User: A lone tyrosine sits among the acidic and aliphatic residues of a largely helical site on a DUF7210 domain-containing protein from Bacillales. I have a nanobody design for that site, numbered sequentially rather than by an antibody scheme.

Target: MLRAKHTIRHNNVEYKKGAILDGLKESEAERLVRLKSAEYVISPEEEMKKQRVAEDVKIIPPDEFEELRSALDELYNAEELKRVAKEVGVDLTGLTKKEPIIEAIIKQGKADLLLEDDSNE

Starting nanobody: QVQLQESGGGLVQAGGSLRLSCAASRSIRYFHSINWYRQPPGMQRELVATITSRGGTNYADSVKGRFTISRDRARNTVYLQMNSLKPEDTGVYYCNAIFKHRLLPEPKDYWGQGTQVTVSS

This is the structural model for those sequences.
Amino acid sequence: MLRAKHTIRHNNVEYKKGAILDGLKESEAERLVRLKSAEYVISPEEEMKKQRVAEDVKIIPPDEFEELRSALDELYNAEELKRVAKEVGVDLTGLTKKEPIIEAIIKQGKADLLLEDDSNE
Amino acid sequence: QVQLQESGGGLVQAGGSLRLSCAASRSIRYFHSINWYRQPPGMQRELVATITSRGGTNYADSVKGRFTISRDRARNTVYLQMNSLKPEDTGVYYCNAIFKHRLLPEPKDYWGQGTQVTVSS
């Protein structure tokens, strides 16, 4: 499965940049790639999976992670964390204990929503 | 658990000064307010001074102009500077912190163990 890198005419069909060429013989596919007119692509499902993993991964410095973990642990009990985490959109699937729930809140980028004081209210 | 530790109490002559300290855990930045209370001998506990997360301060009428509350966020410490002390200022001084958040039904209170201040005539 190929993606056109620019406008291609192949077998009386016009493919614009970014269009998918499927059903090509191997020799035809190799020629288009050799000419830099198309490129091999991973499946859309594989590409979306890689993009989802990259978007879900948040790098948090160890010192910042421990500060957030300690604050959530000190300020909330387990039942409160379950409730407030769901209200701010944290995925708690399969999690029942306090420490994994705290880690999920931090890794999903929601800790600030639970820790920042809205003194205007 | 949030921990508050008072220090700086002691015996002082009337007209003297003391500086109380309240050392808090790493959670001081998340509190809505940090307060000083005092309990005179045989009397109920009364509010003396308040500092809010935004730095606003408030004082009991009996201490205005003599006491100053301040905060050092880098040291997670709140201070009460007490000048022109009177025998009526004698009592146990307590540090209190309030955690408040829109997702919690009620605020949470945290208390230190207290430090004795005795002002002799």

What happens with binder His32 to Asn?

Expert: All structures and shifts in binding here are computed, and none has been checked by experiment. His32, in CDR1, hydrogen-bonds to target Asp117. Predicted affinity is about unchanged, so the start remains the running best. Asn32 finds no lasting partner, which suggests that bond is dispensable.

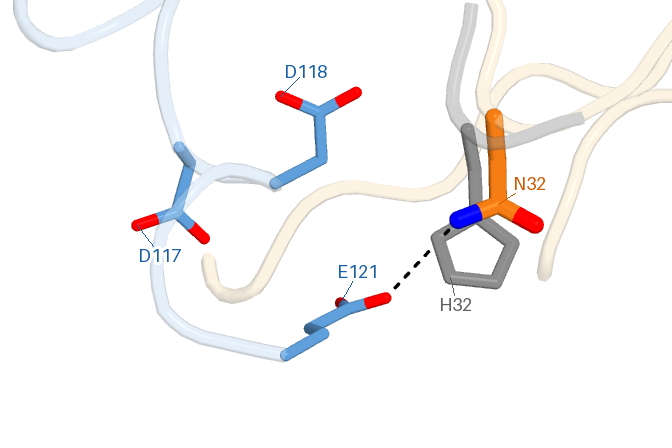
His32 to Asn near target Asp117, with the old side chain gray, the new one orange and target residues blue. Only one of the repeated predictions is pictured each time, with dashes for its possible hydrogen bonds; some don't hold up in repeat predictions, and the text doesn't count them.

User: And Tyr30 to Phe?

Expert: This CDR1 tyrosine hydrogen-bonds to target Glu67 and lies against Ala71, Leu75 and Leu115. Computed binding holds level, and the substitution is not kept. Phe30 still meets target Glu67, Ala71 and Leu115, so the hydroxyl seems to add little.

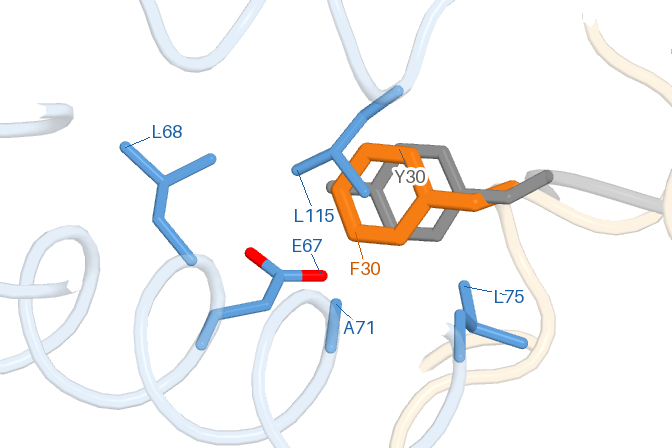
Tyr30 to Phe beside target Glu67, Ala71 and Leu115.

User: What about Tyr30 to Leu with Phe99 to Val?

Expert: Both rings touch target Leu75, and Phe99, in CDR3, also meets the site's tyrosine, Tyr76. The variant is a far poorer predicted binder. It cannot be placed reliably on the target. Smaller side chains may leave this hydrophobic patch underfilled, though neither substitution is isolated.

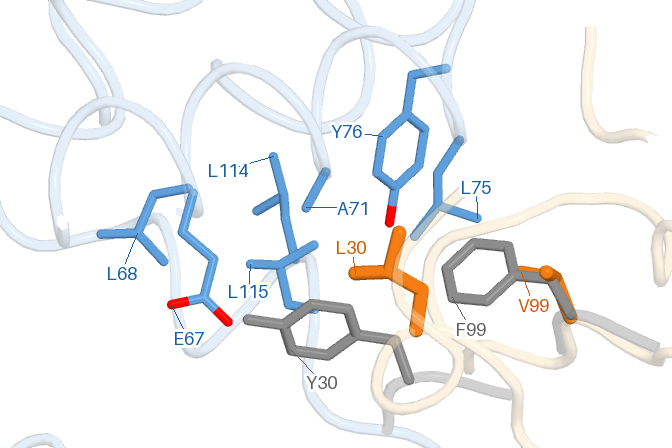
Tyr30 to Leu and Phe99 to Val around target Leu75 and Tyr76.

User: Arg26 to Lys with Leu104 to Ala?

Expert: Arg26 in CDR1 grazes target Glu66 and Ser70, while Leu104 in CDR3 rests on target Tyr76 and Glu80. Predicted affinity decreases sharply. Lys26 forms a salt bridge with target Glu74, but Ala104 hardly reaches the tyrosine, and binder Leu103 loses target Val84. The lost packing plausibly outweighs the new charge pair.

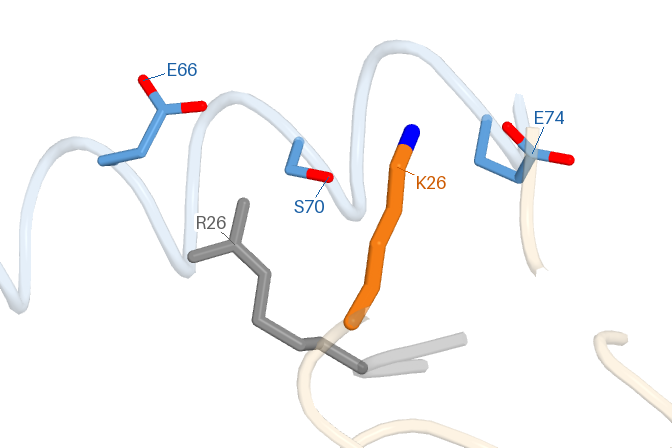
Arg26 to Lys near target Glu66, Ser70 and Glu74.

User: How does His101 to Arg fare?

Expert: His101 in CDR3 hydrogen-bonds to the backbone of target Leu113 and leans on Leu114. Computed binding goes down steeply. No dependable model of the complex emerges, so it is only a guess that arginine's broad tip fits badly.

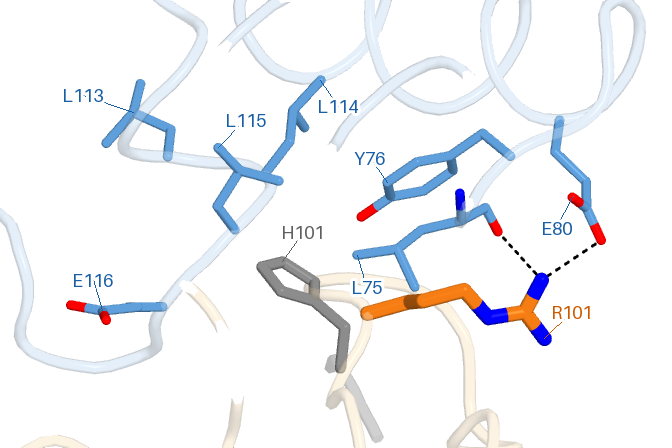
His101 to Arg near target Leu113, Leu114 and Glu116.

User: Leu103 to Arg with Tyr110 to Ile?

Expert: In CDR3, Leu103 touches target Val84 and bonds through its backbone to target Arg83, while Tyr110 covers target Leu75. This variant is predicted to bind much more weakly. Arg103 pairs with target Glu87 and reaches Val88, but Ile110 loses contact. Either uncovering the leucine or placing a charge beside valines could be responsible.

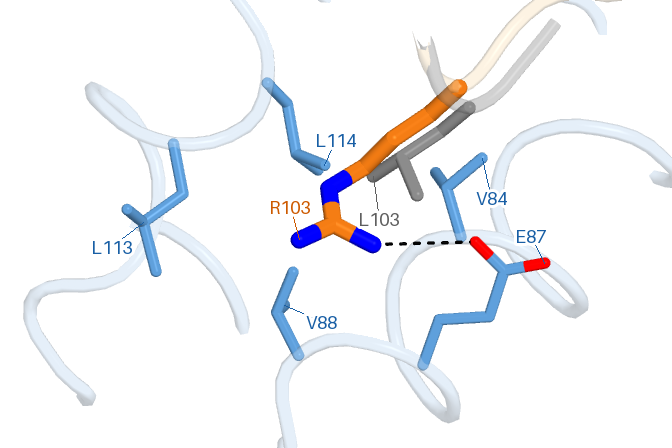
Leu103 to Arg beside target Val84, Glu87 and Val88.

User: His101 to Ala with Leu103 to Tyr?

Expert: The histidine holds the backbone of target Leu113, and the leucine sits on target Val84. The pair underperforms in silico. Tyr103 spreads across target Val84, Glu87, Val88 and Leu113, but Ala101 loses the hydrogen bond, and binder Lys108 loses its salt bridge to target Glu80. Broader packing apparently fails to compensate.

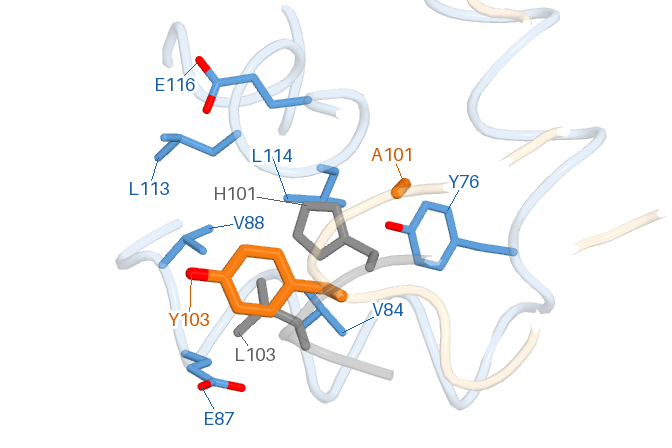
His101 to Ala and Leu103 to Tyr near target Val84 and Leu113.

User: Ser53 to Ala with Pro105 to Ser?

Expert: Ser53 in CDR2 skims target Asp117, and Pro105 in CDR3 skims target Arg83. Predicted affinity barely moves, leaving the start as the running best. Ala53 stays marginal and Ser105 has no stable partner, so both positions look peripheral here.

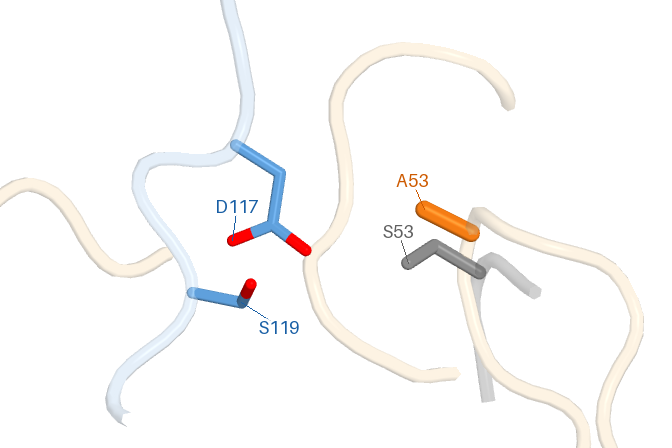
Ser53 to Ala near target Asp117 and Ser119.

User: His101 to Lys with Leu103 to Ala?

Expert: Again, the old residues contact target Leu113, Leu114, Arg83 and Val84. This variant is a better predicted binder and becomes the running best. Lys101 hydrogen-bonds to the backbone of target Leu113, Leu114 and Glu116, while Ala103 touches target Val84 and Glu87. Carbonyls exposed at a helix end suit an ammonium group, which probably explains the gain, although the substitutions come together.

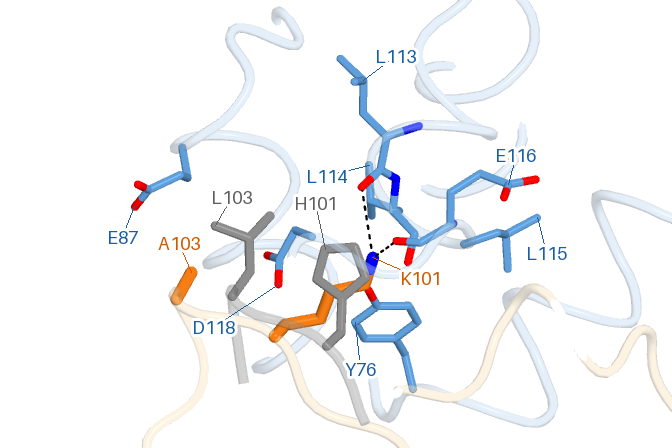
His101 to Lys and Leu103 to Ala near target Glu87, Leu113, Leu114 and Glu116.

User: From there, Arg26 to Ile, Lys100 to Asn and Pro107 to Ala?

Expert: Arg26 now forms salt bridges with target Glu67 and Glu74. In CDR3, Lys100 brushes target Asp117 and Asp118, and Pro107 has no regular partner. Computed binding stays about the same, so none is kept. Ile26 lies on target Ala71, Glu74 and Leu75, perhaps an even trade of charge pairs for packing. The other two stay peripheral.

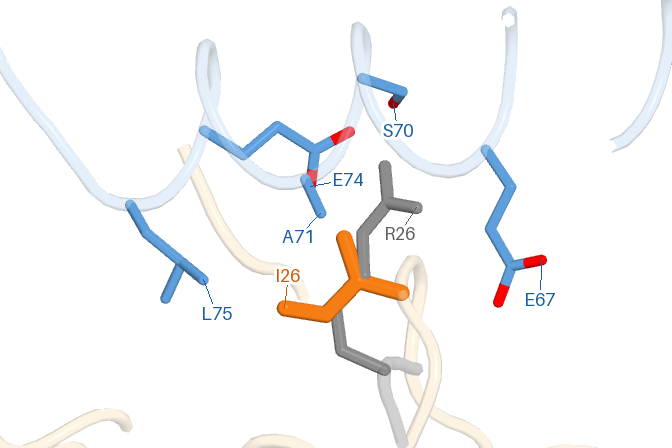
Arg26 to Ile beside target Ala71, Glu74 and Leu75.

User: What about Arg26 to Ile, Ser27 to Leu and Lys100 to Asn?

Expert: Arg26 and Lys100 start as just described, and Ser27 in CDR1 has no persistent contact in the running best. Predicted affinity increases, and all three carry forward. The nanobody shifts, with Ile26 on the same patch and Leu27 against target Glu67. Leu27 is the likeliest contributor, since the previous variant shares the other two substitutions, though it also alters Pro107.

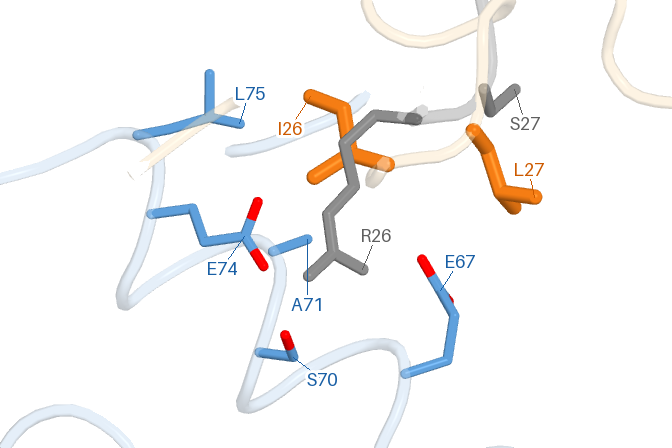
Arg26 to Ile and Ser27 to Leu along target Glu67, Ala71 and Glu74.

User: And Ala103 to Leu?

Expert: Ala103 now touches only target Val84. With the original leucine back, the variant is predicted to bind more tightly and becomes the running best. The pose moves again, and Leu103 covers target Val84, Glu87 and Val88, its backbone bonding to target Arg83. A larger aliphatic group seems to suit these valines, which suggests the earlier gain comes from Lys101 rather than Ala103.

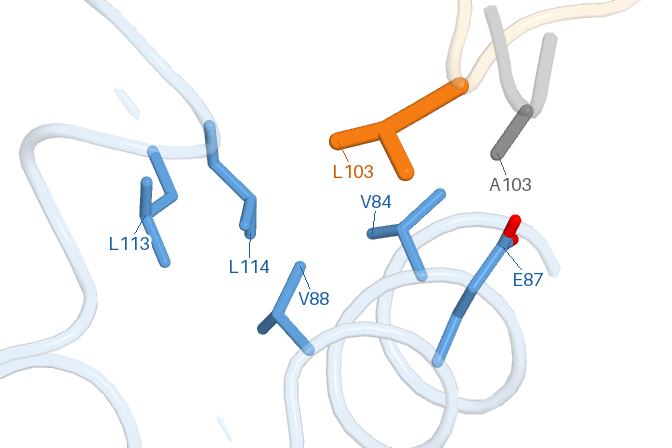
Ala103 to Leu beside target Val84, Glu87 and Val88.

User: Ser53 to Thr with Phe99 to Asn?

Expert: Ser53 now hydrogen-bonds to target Asp117 and Ser119, and Phe99 sits on target Leu75 and Tyr76. Computed binding goes down. Thr53 loses those bonds, while Asn99 bonds to the backbone of target Leu75 but gives up the tyrosine. Either loss could matter.

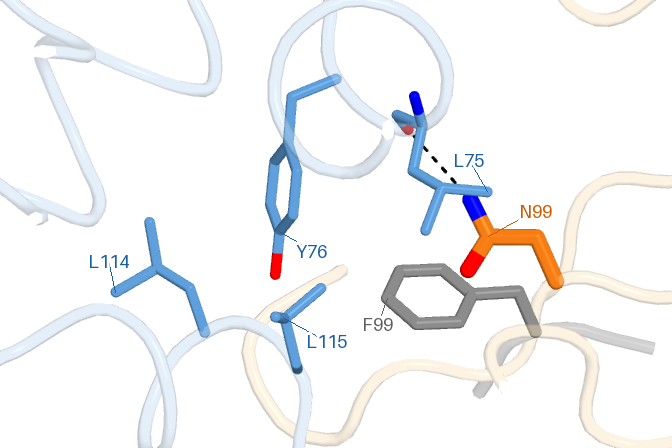
Phe99 to Asn beside target Leu75 and Tyr76.

User: Lys101 to Pro?

Expert: Lys101 bonds to the backbone of target Leu113 and Glu116 and forms a salt bridge with Asp118. The variant is a poorer predicted binder. Pro101 only grazes the site, though its neighbours gain backbone bonds. Proline has neither a charge nor a hydrogen-bond donor, which likely accounts for the drop.

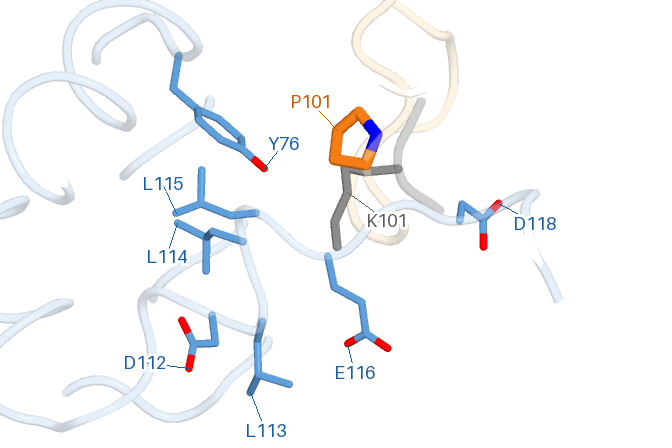
Lys101 to Pro near target Leu113, Glu116 and Asp118.

User: Arg102 to Ser, Leu103 to Gly and Leu104 to Tyr?

Expert: Along CDR3, Arg102 contacts target Asp118, Leu103 covers the target's valines, and Leu104 meets target Tyr76 and Glu80. The variant underperforms the running best in silico. Ser102 hydrogen-bonds to target Asp118 and Tyr104 to target Glu80, but Gly103 makes almost no contact, and Tyr104 trades target Tyr76 for Val84. New polar bonds seem not to replace the leucines' packing.

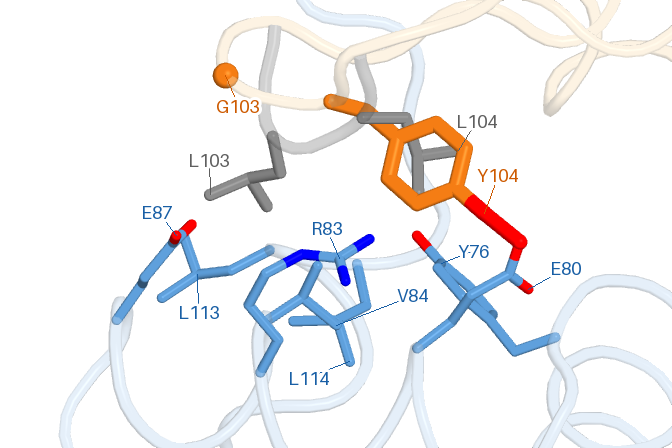
Leu103 to Gly and Leu104 to Tyr near target Tyr76, Glu80 and Val84.

User: Which design is best overall?

Expert: The one carrying Arg26 to Ile, Ser27 to Leu, Lys100 to Asn and His101 to Lys. It is a far better predicted binder than the start, with a confidently modelled interface.

Final nanobody: QVQLQESGGGLVQAGGSLRLSCAASILIRYFHSINWYRQPPGMQRELVATITSRGGTNYADSVKGRFTISRDRARNTVYLQMNSLKPEDTGVYYCNAIFNKRLLPEPKDYWGQGTQVTVSS

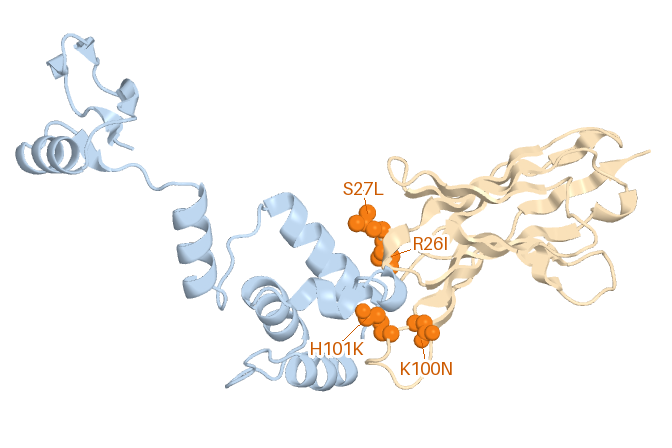
The final complex, with the target pale blue, the binder pale orange and the substituted side chains as orange spheres.

User: What does this target want from a binder?

Expert: The predictions favor lysine at binder position 101, reaching the target backbone around Leu113 and the charge of Asp118, and leucine at 103 over target Val84 and Val88. On evidence from combined substitutions, they also favor keeping binder Phe99, Leu104 and Tyr110 around target Leu75 and Tyr76, and pairing binder Ile26 with Leu27 along the helix bearing target Glu67. Either tyrosine or phenylalanine serves at binder position 30.

They disfavor arginine or proline at 101, and generally variants that strip hydrophobic packing from CDR3. Acidic as this site is, an extra salt bridge does not ensure tighter predicted binding.